# Shaping an antibody against MbtB

A phenylalanine lies at the heart of this site on phenyloxazoline synthase MbtB from Corynebacterium, with nonpolar helix residues, arginines and acidic side chains around it. The binder is an antibody Fv. Every structure and binding outcome here is computed, not measured.

Target sequence: MSEQDDRTVGTVGTTGDAGGAVPAGAGTPGAGPAELDAVMDRLTAKVAGLMNIGVSEIDPEEELMDQGLDSVRLVEVVSFLREQGYRADFADLAEDSSLSAWRELLEDLGEDLGD

Starting binder: VH: EVQLVQSGAEVKKPGASVKVSCKASGYTSTKFTYHWVRQAPGQGLEWIGGIHVLFDDAFYRRKFQGRVTMTADTSTSTVYMELSSLRSEDTAVYYCARPPNIFGFSLSYWGQGTLVTVSS VL: DVQVTQSPSSLSASVGDRVTITCRSSQSNKRKRNEKRLSWYLHKPGKAPQLLIYEASNLASGVPDRFSGSGSGTDFTLTISSLQPEDFATYYCQQKYGLSFTFGQGTKVEIK

Binder residues carry H: (heavy) or L: (light) and are numbered sequentially along each chain; target residues have no prefix. Each variant is made from the running best, initially the starting binder, and compared with it.

## H:I102A + H:F103L

In CDR-H3, H:I102 rests against F90 and forms a backbone hydrogen bond with A91, while H:F103 touches L74, F90 and A94. If both shrink, does the binder hold on differently?

Result: Yes, it is predicted to lose hold. No reliable pose emerges. This nonpolar patch may need bulk, but neither swap can be blamed individually.

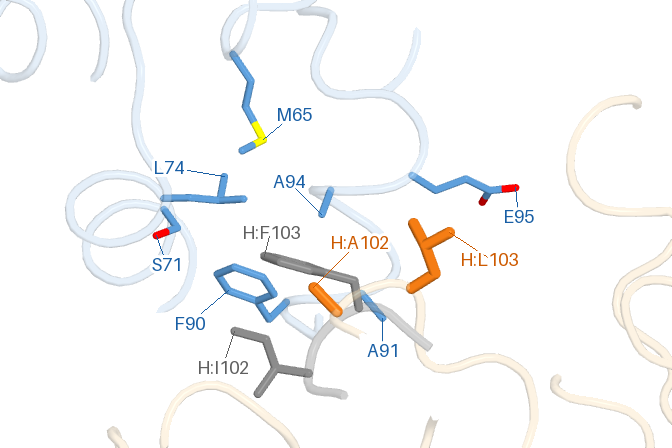
H:I102A + H:F103L near L74, F90, A91 and A94, with old side chains gray, new ones orange and target residues blue. In every panel, a dashed line is a polar contact in that particular model; the text counts only contacts that most of the models share.

## L:N34K

L:N34, in CDR-L1, has no lasting contact with the target. What effect does lysine have?

Result: Unfavourable; predicted binding suffers. The variant cannot be placed confidently, and the contacts do not explain the decline.

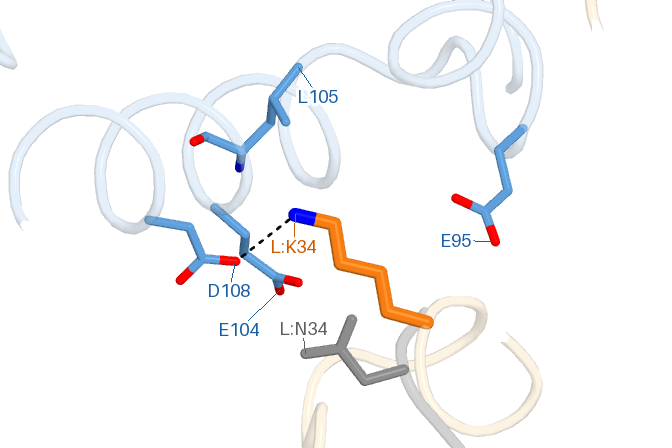
L:N34K with E95, E104, L105 and D108.

## L:G98L

L:G98, in CDR-L3, only grazes D112. Would leucine be worth keeping?

Result: Yes, predicted binding improves greatly, making this the running best. The pose shifts, and L:L98 lies against D108 and L109. It probably buries helix surface that glycine, lacking a side chain, leaves open.

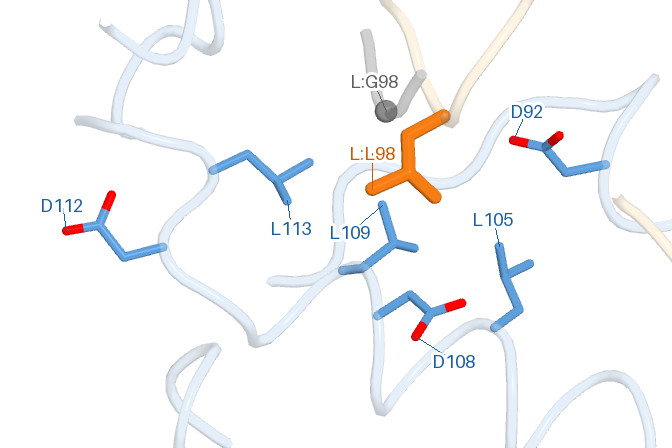
L:G98L with L105, D108, L109 and D112.

## H:F55L + L:R33N

H:F55, in CDR-H2, covers V78, S79, R82 and F90. L:R33, in CDR-L1, touches L105 and forms a salt bridge with D108. Does this variant lose affinity?

Result: Yes, predicted affinity falls sharply. No dependable pose remains. Losing the aromatic ring, the charge pair or both could be responsible.

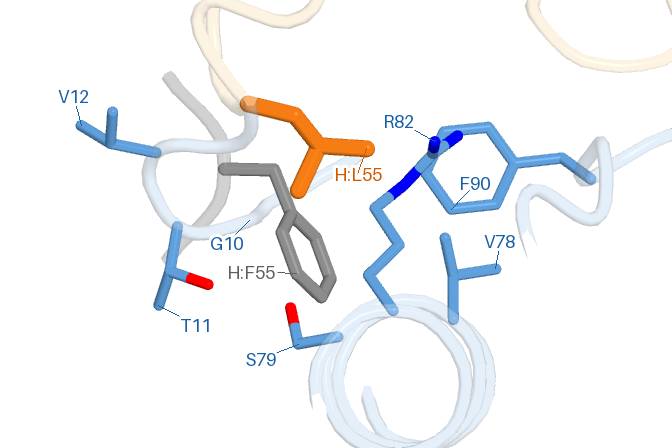
H:F55L with V78, S79, R82 and F90.

## L:E35K + L:L99N

L:E35, in CDR-L1, makes no consistent contact, while L:L99, in CDR-L3, leans on R87. Is binding lower or higher after these swaps?

Result: Higher, as modelled, and both swaps join the running best. In a shifted pose, L:N99 hydrogen-bonds to the R87 backbone, H:H52 moves from F90 to D89, and H:I102 meets F90. L:K35 finds no partner. The new bond may help, as may positive charge facing an acidic target.

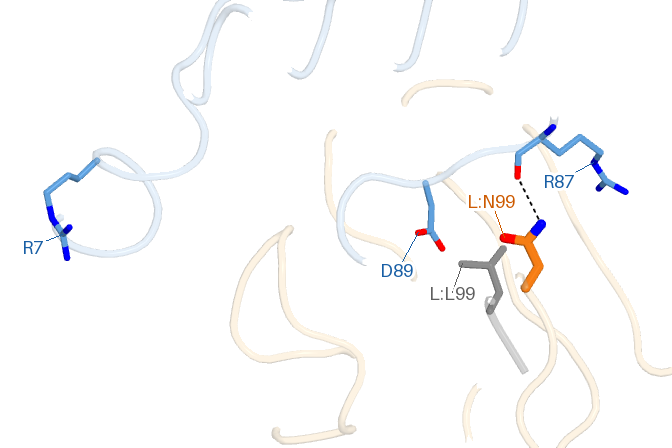
L:L99N with R7, R87 and D89.

## L:N99S

L:N99 now bonds to the R87 backbone. With serine there, does the binder hold on differently?

Result: Yes, its predicted hold weakens. Serine only brushes R87, the pose moves, and CDR-L1 loses contacts with A91, D92 and D108. Serine is probably too short to replace the amide's bond.

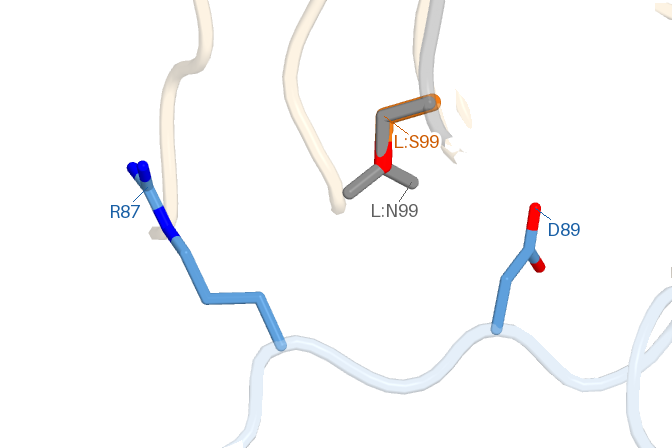
L:N99S with R87 and D89.

## H:D57Y + H:G104I

H:D57, in CDR-H2, forms salt bridges with R82 and R87, while H:G104, in CDR-H3, skims A91. What effect do these larger residues have?

Result: Unfavourable; computed binding suffers. Tyrosine lies against both arginines without pairing with their charges, isoleucine finds no stable contact, and H:F103 leaves S71 as the pose shifts. The lost salt bridges are a plausible cause, though replacing glycine may also strain the loop.

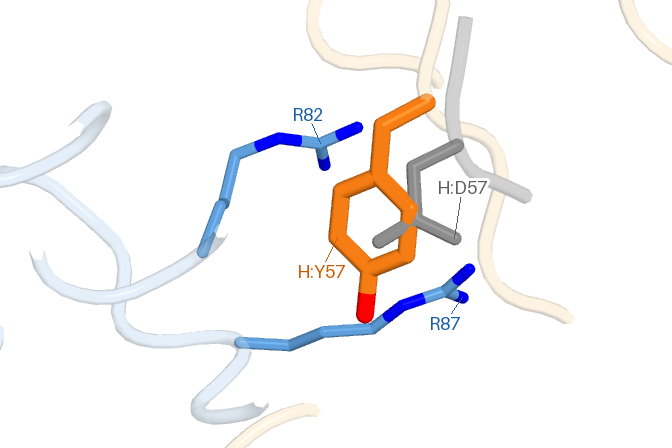
H:D57Y with R82 and R87.

## H:A58P + L:R37A

The backbone of H:A58, in CDR-H2, hydrogen-bonds to R87. L:R37, in CDR-L1, bonds to the A91 backbone and forms salt bridges with D92 and E95. Would this pair be worth adopting?

Result: Not especially; predicted binding barely changes, and the running best stands. Proline keeps the backbone bond, which apparently does not require alanine. L:A37 loses the arginine's contacts, and framework residue H:R62 loses a salt bridge with D115. These losses either cost little or are offset.

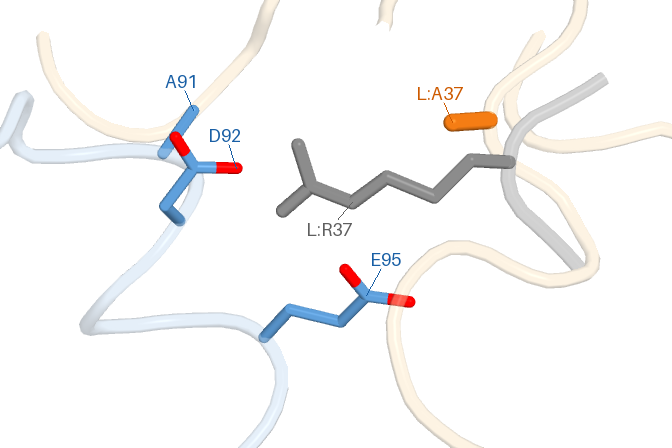
L:R37A with A91, D92 and E95.

## L:R37A

Here L:R37, the partner of A91, D92 and E95, changes alone. Does the variant lose affinity?

Result: No, predicted affinity is about the same, and the swap is not carried forward. The pose shifts, and alanine scarcely reaches E95. The arginine seems dispensable, perhaps because its salt bridges barely repay the cost of shedding water.

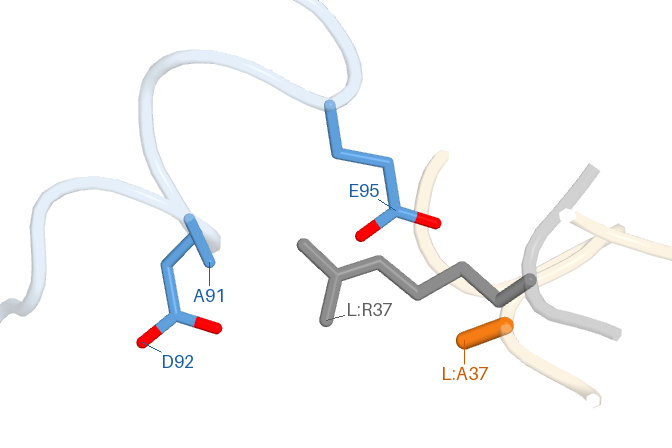
L:R37A beside A91, D92 and E95.

## H:D57L

H:D57 pairs with R82 and R87. Is binding lower or higher with leucine, similar in shape but uncharged?

Result: Much lower, by prediction. No trustworthy pose is found. Together with the tyrosine variant, this single swap suggests that the arginines need a negative partner here.

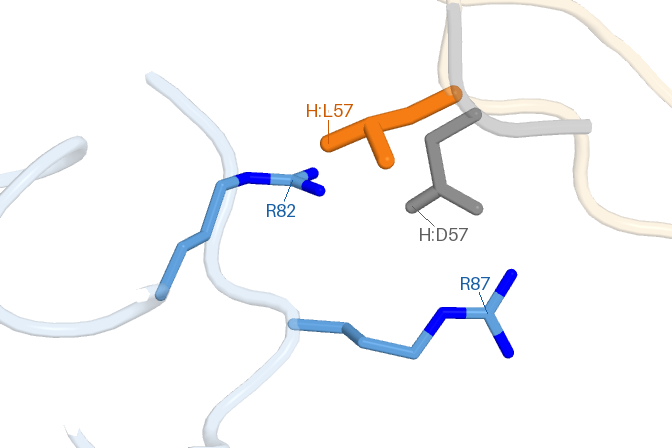
H:D57L laid onto the earlier design's pose, with R82 and R87.

## L:N99T

L:N99 hydrogen-bonds to the R87 backbone. What is the outcome with threonine?

Result: Impaired binding is predicted. Threonine hardly reaches R87, H:H52 slips from D89 to F90, and H:I102 leaves F90. As with serine, a short hydroxyl side chain seems a poor substitute for the amide.

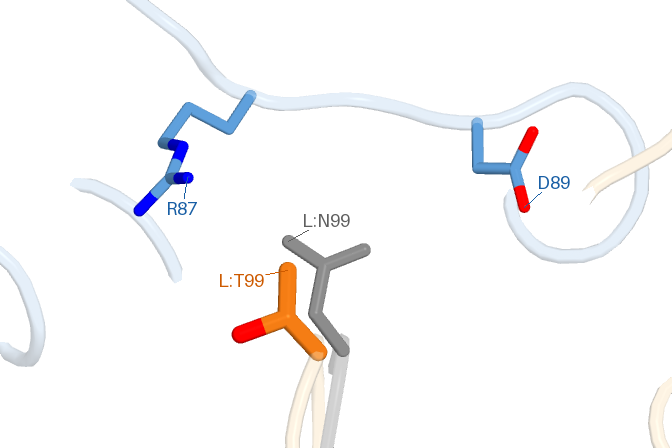
L:N99T with R87 and D89.

## H:I102F + L:Y97M

H:I102 sits against F90, and L:Y97, in CDR-L3, lightly touches D108. Does the binder hold on differently with these swaps?

Result: Yes, it is expected to lose hold. Phenylalanine still meets F90, but methionine makes no lasting contact. H:K31 leaves V75, and L:R37 loses contacts with A91 and D92. Either swap might unsettle neighbouring loops.

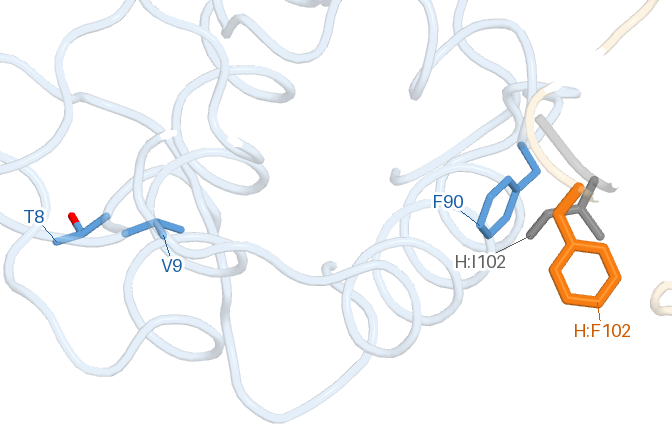
H:I102F with T8, V9 and F90.

## H:Y27D + H:H52E

H:Y27, in CDR-H1, has no regular target partner, while H:H52, in CDR-H2, rests against D89. What effect do acids at both positions have?

Result: Favourable; predicted binding improves, and this becomes the running best. H:E52 forms a salt bridge with R82, while H:D27 stays unengaged. Contacts appear between H:L54 and V75, H:D57 and R82, and L:R33 and D92, although H:I102 leaves F90 and L:R37 fits less closely against D92. The added charge pair plausibly helps, but neither swap is tested alone.

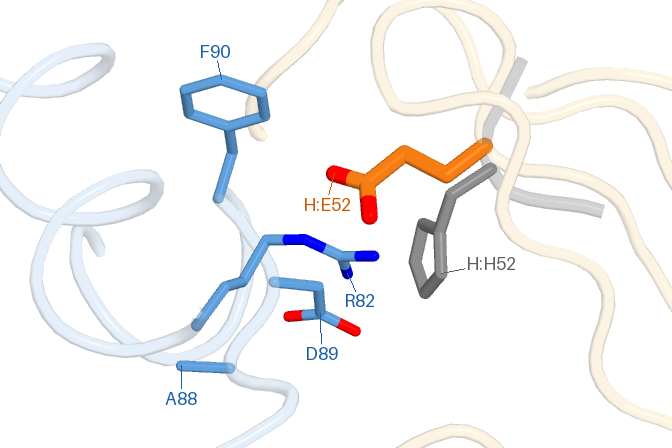
H:H52E with R82, D89 and F90.

## H:F55L + L:K32S

H:F55 now lies over V78, S79 and R82, and L:K32, in CDR-L1, pairs with D96. Does this variant lose affinity?

Result: No, computed affinity is essentially preserved, and the running best stays. In a shifted pose, leucine touches V78 and F90, while serine loses D96. H:E52 and L:N99 gain contacts with R87, perhaps offsetting losses at H:K31, H:D57 and H:A58. This tolerance points toward L:R33N in the earlier sharp decline, though the surrounding design differs.

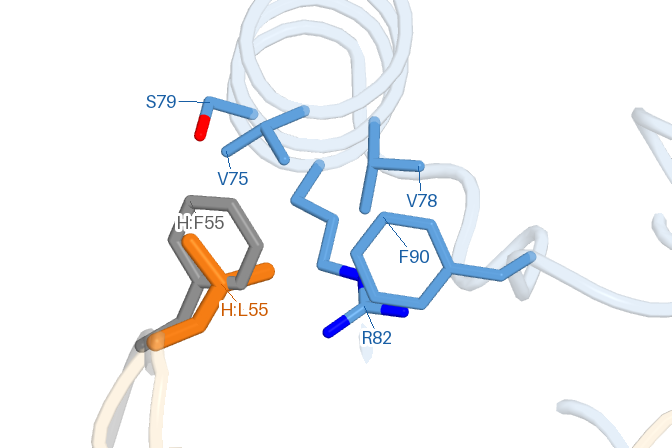
H:F55L with V78, S79, R82 and F90, the old binder laid onto the new pose.

## Which design comes out best?

The overall best carries H:Y27D + H:H52E + L:E35K + L:G98L + L:L99N. It is predicted to bind far better than the start, with moderate confidence in its modelled interface.

Final binder: VH: EVQLVQSGAEVKKPGASVKVSCKASGDTSTKFTYHWVRQAPGQGLEWIGGIEVLFDDAFYRRKFQGRVTMTADTSTSTVYMELSSLRSEDTAVYYCARPPNIFGFSLSYWGQGTLVTVSS VL: DVQVTQSPSSLSASVGDRVTITCRSSQSNKRKRNKKRLSWYLHKPGKAPQLLIYEASNLASGVPDRFSGSGSGTDFTLTISSLQPEDFATYYCQQKYLNSFTFGQGTKVEIK

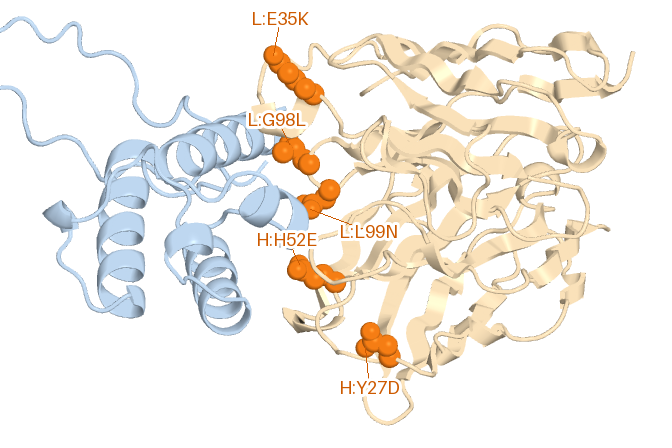
The final complex, target pale blue and binder pale orange, with side chains that differ from the start as orange spheres.

## What does this target want?

The predictions favour acids facing R82 and R87, most clearly H:D57 and probably H:E52. They also favour leucine at L:98, against D108 and L109, and asparagine at L:99, reaching the R87 backbone.

Less directly, they support a large nonpolar residue at H:103, against M65, L74, F90 and A94, and positive charge near D108, supplied by L:R33 and the untested L:R31. Not every salt bridge appears necessary, since L:R37 can become alanine with little predicted change.

They argue against removing the charge at H:57, shortening L:N99 to serine or threonine, placing lysine at L:34, or shrinking H:I102 and H:F103 together.